Q: The target is a tail fiber assembly protein from the Citrobacter freundii complex.

Target sequence: MKNYIYSAKNNAFFEISKRSLYDDAGWDLSDAIEVDDDVFNEFTGTPPEGKERVAGDNGFPAWRDAPPPTDEEISQRNLICAQIEYERATVKITRLNEIAEDEDWNETSREEVIEQLKNFTEYRRSLRAYIRNDSGGHDFPILNK

Starting minibinder: MKKEFKKYLLQLEINFGGNPKFKKFKKKVEEYFKNPSEEAKDEVKLAAFELRRQNRPSKKPLEKFEKLFEKQ

The predicted pose of the binder on its target:
Amino acid sequence: MKNYIYSAKNNAFFEISKRSLYDDAGWDLSDAIEVDDDVFNEFTGTPPEGKERVAGDNGFPAWRDAPPPTDEEISQRNLICAQIEYERATVKITRLNEIAEDEDWNETSREEVIEQLKNFTEYRRSLRAYIRNDSGGHDFPILNK
Amino acid sequence: MKKEFKKYLLQLEINFGGNPKFKKFKKKVEEYFKNPSEEAKDEVKLAAFELRRQNRPSKKPLEKFEKLFEKQ
Repeated sequence: MKNYIYSAKNNAFFEISKRSLYDDAGWDLSDAIEVDDDVFNEFTGTPPEGKERVAGDNGFPAWRDAPPPTDEEISQRNLICAQIEYERATVKITRLNEIAEDEDWNETSREEVIEQLKNFTEYRRSLRAYIRNDSGGHDFPILNK
Repeated sequence: MKKEFKKYLLQLEINFGGNPKFKKFKKKVEEYFKNPSEEAKDEVKLAAFELRRQNRPSKKPLEKFEKLFEKQ
């Protein structure tokens, strides 16, 4: 008994029991073949290292070497990471300012709070510049501690 | 979470359920809707970016998810 079909055109698996739902949603599954659960489990599981799933010539799924990231992909990833680091630095700076404003030195001394504020503020400035200048192709900013 | 997000996640889970990149993506999506923030939104974007690189051209539900998620 088969539970899945594979469409090479879509490079995707679909549940046989839901075929009419996919048709109604506008999927073109005219090329789909029924596949054993072993095929489904292999190609929807953890890919072999360095591989990606593609449509094979025989209409079945296959593994192909994943291409290395392009310079544009590396740059875009670095910019997303810089945005995340900017947001994290902002939360940290806010919390440090609250500690300083409240004079709550129970866990972190005044001198340590001032030093961390300096370091995180400088870091956030470098992240803002990195993002503004579209610098994802260059070395990522360093947080000094 | 909107029904459309759940629909796209289910289709992705069928196709990538055992894939570590999808597991991370699903986790970040769940974290975002539990506690929204700009950091959580950008974490979803990063996880989606990493998943998208793994499987071409089977990424159609991911692209639809991302387009809808941009409005959040």

A: All structures and outcomes here are computed predictions, not experimental measurements.

Q: Does the binder mutant G18P/E39N/Q54D undermine what the starting design does well?

A: Yes, it is predicted to undermine it badly, so the starting design remains the parent. Binder G18 makes backbone hydrogen bonds to target T44 and T46, which disappear with proline, a rigid residue lacking an amide hydrogen. On helix 3, N39 loses the salt bridge to target R88, while position 54 stays peripheral.

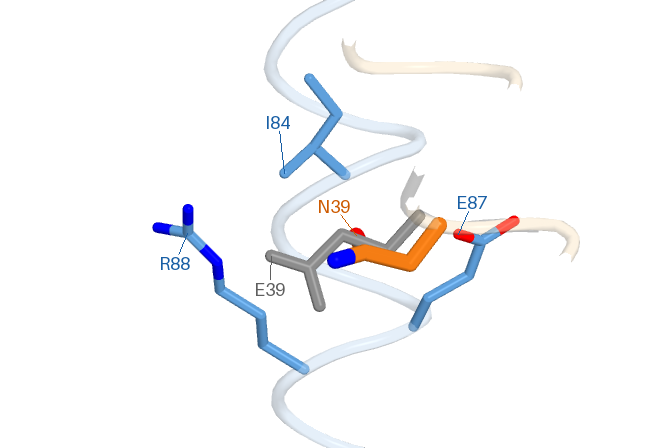
E39N near target I84, E87 and R88, with the old side chain gray, the new one orange and target residues blue. Only one of the repeated predictions is pictured each time, with dashes for its possible hydrogen bonds; some don't hold up in repeat predictions, and the text doesn't count them.

Q: Would you expect I14F/G18S/F49H to destabilise the complex?

A: No, stability likely stays the same, and the parent is kept. On helix 1, the new phenylalanine extends its reach to target Y4 and F14. Serine retains a backbone hydrogen bond to target T46, and histidine preserves position 49's contacts while adding a hydrogen bond to target E73's backbone.

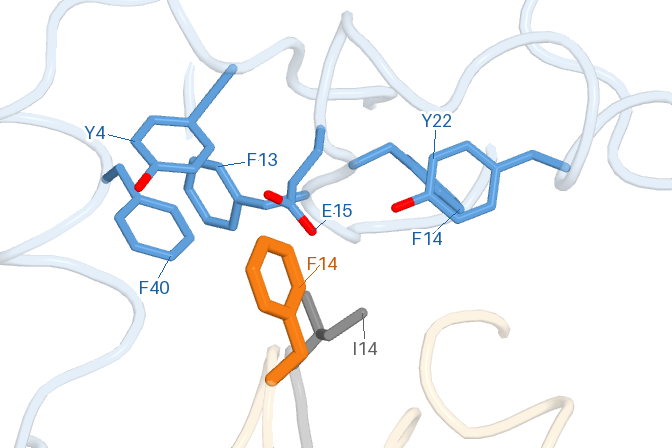
I14F among target Y4, F13, F14 and F40.

Q: Is E43S/R53K a stronger binder than the parent, or a weaker one?

A: Neither; predicted binding is equivalent, so the parent stays. These helix 3 replacements give up salt bridges to target R88 and E73. A new hydrogen bond from binder N55 to target R53's backbone may partly compensate.

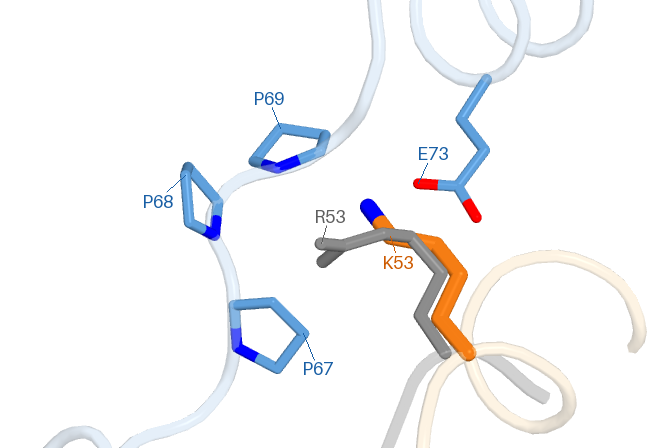
R53K beside target P67, P69 and E73.

Q: Does D42L/K60V undermine the parent's interface?

A: No, it is predicted to build on it, and becomes the parent. Binder D42 sat against target I84, close to the like-charged E87. Leucine removes that clash of charges and covers target Q83 and I84, plausibly explaining the gain. The loop replacement, which loosens contact with target W27, could also contribute.

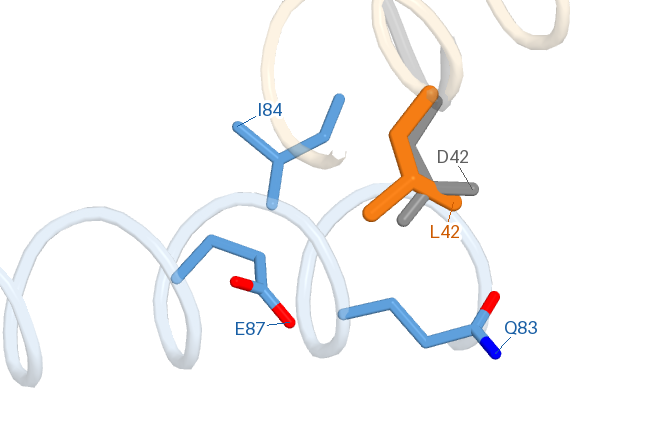
D42L beside target Q83, I84 and E87.

Q: Would you expect P57A/K59S to destabilise the complex?

A: No, stability is likely unchanged, and neither replacement is kept. Binder position 57 loses contact with target E52 and V54, and position 59 lets go of target N10, suggesting these loop contacts are dispensable.

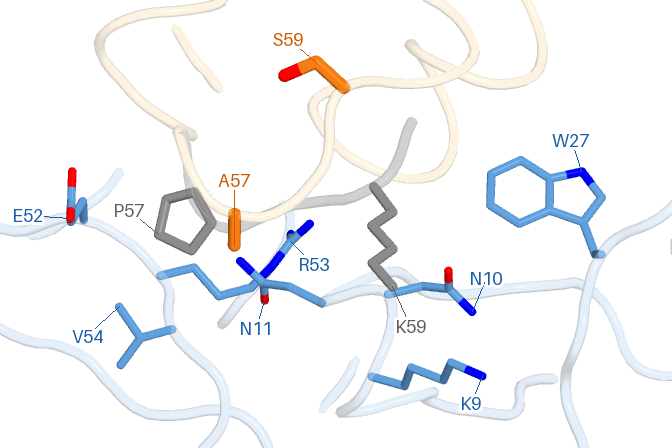
P57A and K59S near target N10, N11, E52 and V54.

Q: Which better describes I14Y/P20T/E39D: stronger or weaker?

A: Much weaker by prediction, so it is dropped. Tyrosine touches the same target residues as the tolerated phenylalanine, though its hydroxyl may fit poorly. Binder T20 hydrogen-bonds to target T46, but binder G18 loses a backbone bond there. The shorter D39 loses the salt bridge to target R88. No single cause stands out.

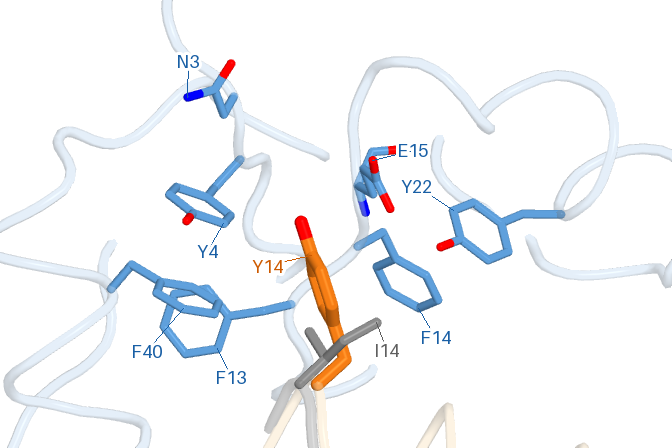
I14Y among target Y4, F13, F14 and F40.

Q: Does I14L/F16Y/E50D undermine what the parent does well?

A: No, the prediction improves, making this the new parent. Leucine trades target F13 for Y4 and F14 while keeping E15 and F40, perhaps fitting this aromatic patch better. Binder Y16 only grazes the target, like its predecessor, and D50 preserves the salt bridge to target R77. The credit cannot be separated.

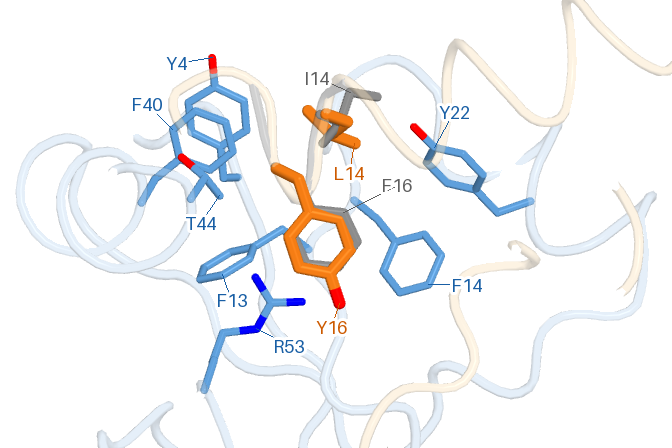
I14L and F16Y near target Y4, F14, F40, T44 and R53.

Q: Would you expect E39R/F49W to destabilise the complex?

A: No, stability likely holds level, and the parent stays. Tryptophan exchanges target I80 for P69 and hydrogen-bonds to target E73's backbone. Arginine replaces the salt bridge to target R88 with a like-charge pairing, so either that bridge matters little or tryptophan offsets its loss.

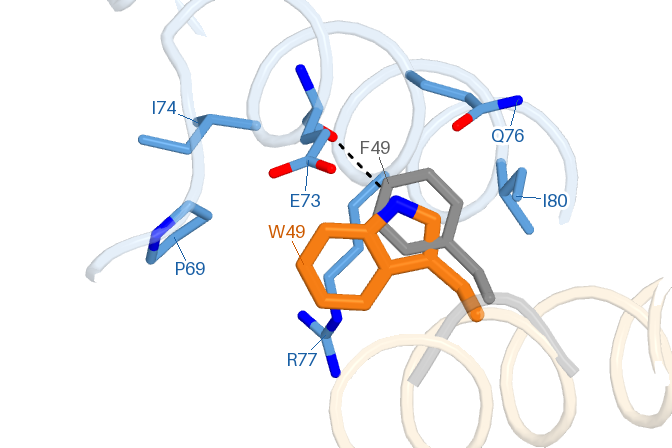
F49W beside target P69, E73, Q76 and R77.

Q: Is Q54E/K59E stronger or weaker than the parent?

A: Weaker in the prediction, and it is discarded. Binder E54 brings negative charge near target E73, a likely repulsion. In the loop, E59 swaps a backbone bond with target N10 for a hydrogen bond to N11. Binder R53 also loses its bond to target P67.

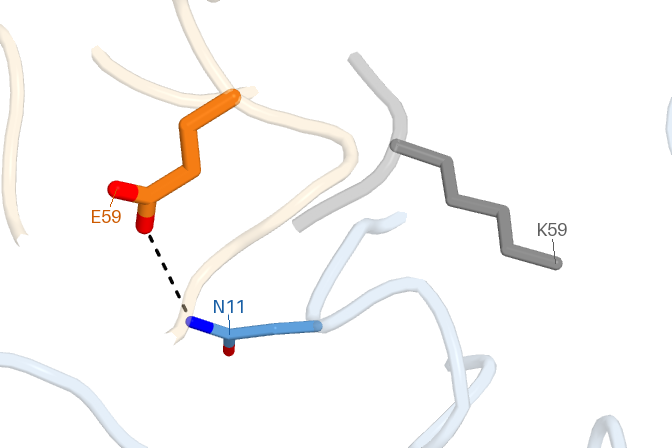
K59E near target N11, with the old binder laid onto the new pose.

Q: Does L14I/E43D/D50M undermine the parent's interface?

A: Yes, it is predicted to, so the parent stands. Isoleucine regains target F13 but surrenders Y4 and F14. The shorter D43 loses its salt bridge to target R88, and methionine touches target R77 without pairing with its charge. These losses probably add up.

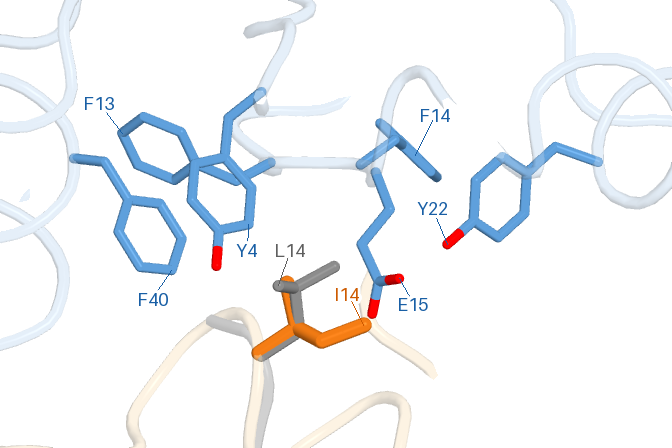
L14I among target Y4, F13, F14 and F40.

Q: Would you expect N15R/N19D/P57A to destabilise the complex?

A: Yes, it is likely destabilised severely, and the mutant is set aside. Binder N15 hydrogen-bonds to target F13's backbone and to target R53; the long arginine abandons both for target W27. Binder D19 gains a salt bridge to target R53, but G18's backbone bonds to target T46 vanish. A57 loses contact, but that replacement was tolerated earlier, making N15R the leading suspect.

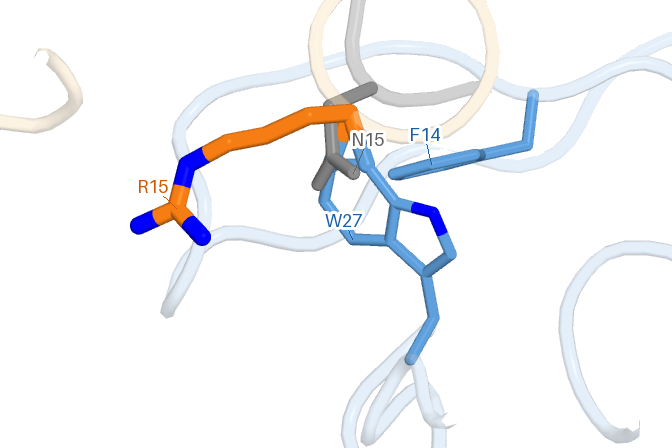
N15R near target F14 and W27, with the old binder laid onto the new pose.

Q: Which better describes N19S/R53K: stronger or weaker?

A: Weaker, as modelled, so the parent stays. Lysine still touches target P69 and E73 but loses arginine's salt bridge and its hydrogen bond to target P67. Serine makes little contact, and neighbouring binder G18 loses a backbone bond to target T46. Since R53K was tolerated before, the loop change may share responsibility.

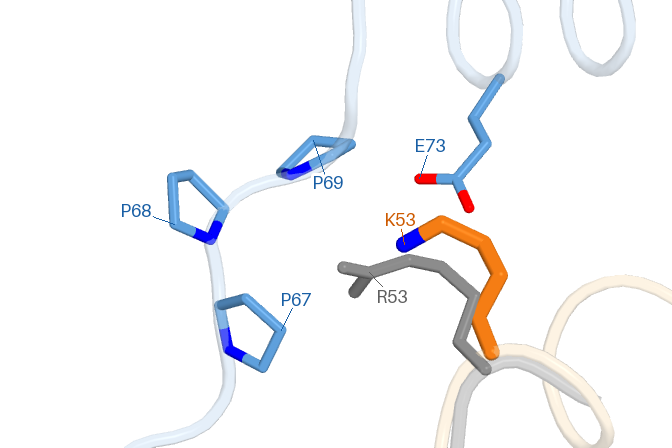
R53K beside target P67, P69 and E73.

Q: Does L46V/R53Y undermine what the parent does well?

A: Yes, the prediction worsens, and neither is kept. On helix 3, the smaller valine holds target I80 and I84 but no longer reaches R77 or C81. Tyrosine rests against target P69 and E73 without arginine's charge pairing or its bond to target P67.

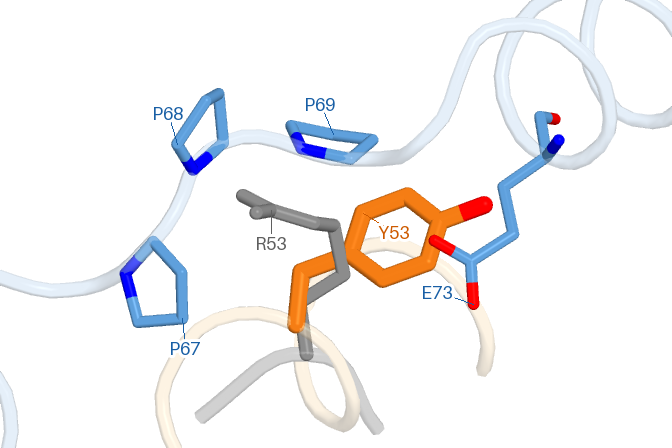
R53Y beside target P67, P69 and E73.

Q: Would you expect F49M/D50P to destabilise the complex?

A: Yes, it is likely destabilised, so the parent remains. Methionine loses the ring's contact with target E73. Proline forfeits the salt bridge to target R77 and may distort binder helix 3.

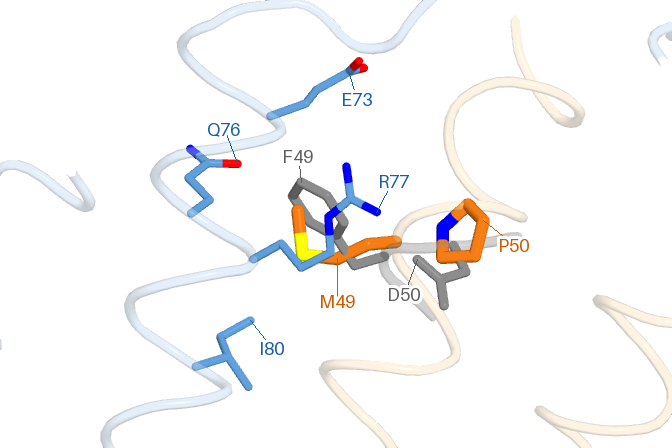
F49M and D50P near target E73, Q76, R77 and I80.

Q: Is G18I/L46Q stronger or weaker than the parent?

A: It is predicted weaker and goes no further. Isoleucine touches target G45 but loses glycine's backbone bonds to target T44 and T46. Glutamine loses target C81 and puts a polar group against target I80 and I84, probably a poor match.

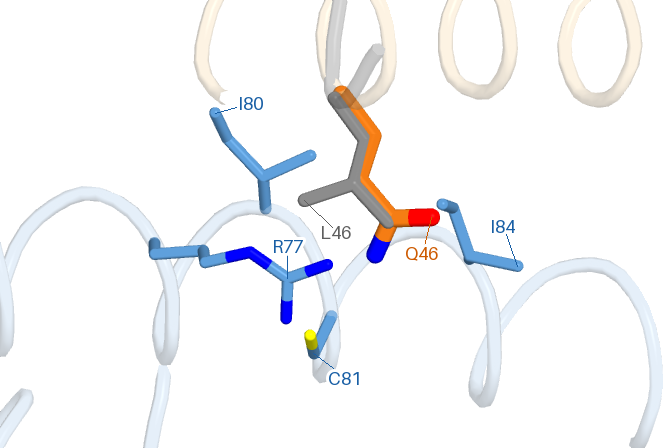
L46Q beside target R77, I80, C81 and I84.

Q: Does L42F/F49Y/D50T undermine the parent's interface?

A: No, it keeps pace in the prediction without displacing the parent. Phenylalanine retains target Q83 and I84 and adds E87. Tyrosine loses target I80 but hydrogen-bonds to target E73's backbone. Threonine gives up the bridge to target R77, so that pairing appears nonessential here.

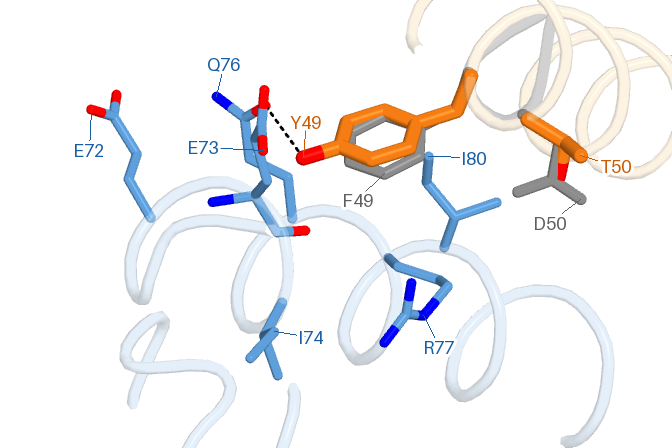
F49Y and D50T near target E73, Q76, R77 and I80.

Q: Would you expect L42M/E43P/D50L to destabilise the complex?

A: Yes, it is likely destabilised greatly, and the parent stays. Methionine keeps leucine's contacts and adds target I80, but the other replacements remove salt bridges to target R88 and R77. Serine was tolerated at binder position 43, so proline's disruption of the helix is a plausible cause.

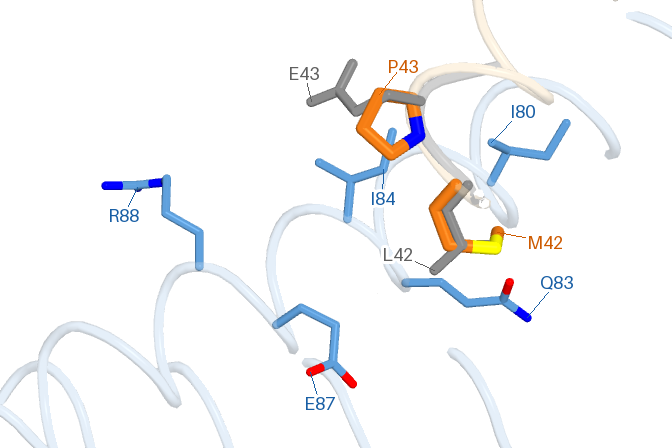
L42M and E43P near target I80, Q83, I84 and R88.

Q: Which design is best overall?

A: The one carrying I14L/F16Y/D42L/E50D/K60V, predicted to be far better than the start, with a confidently modelled interface.

Final sequence: MKKEFKKYLLQLELNYGGNPKFKKFKKKVEEYFKNPSEEAKLEVKLAAFDLRRQNRPSKVPLEKFEKLFEKQ

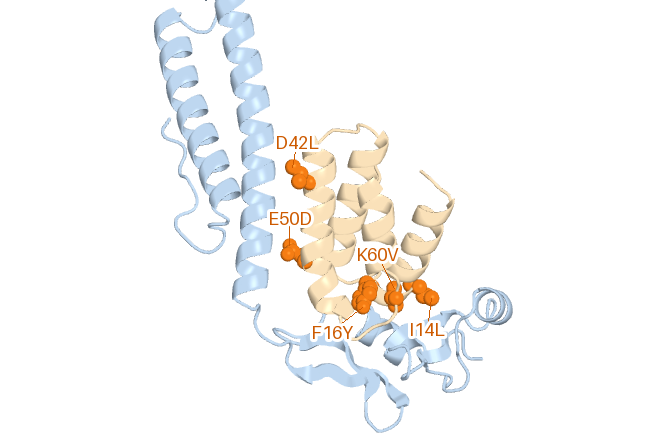
The final complex, target pale blue and binder pale orange, with side chains that differ from the start as orange spheres.

Q: What does this target want from a binder?

A: Replacements always came in groups, so individual preferences are inferences. At the end of binder helix 1, the predictions favor leucine at 14 against the target's aromatic patch and asparagine at 15 bonding to target F13 and R53. They favor glycine, or perhaps serine, at 18 for backbone bonding around target T44 and T46.

Along binder helix 3, they favor hydrophobic residues at 42 and 46 against target I80 and I84, and an aromatic ring at 49. Arginine at 53 suits target E73, and acids at 39, 43 and 50 complement target R88 and R77, although each of these bridges can be lost in some context.

They disfavor proline within helix 3, proline or isoleucine at 18, arginine at 15, a smaller or polar residue at 46, and acids at 42 or 54, close to target E87 and E73.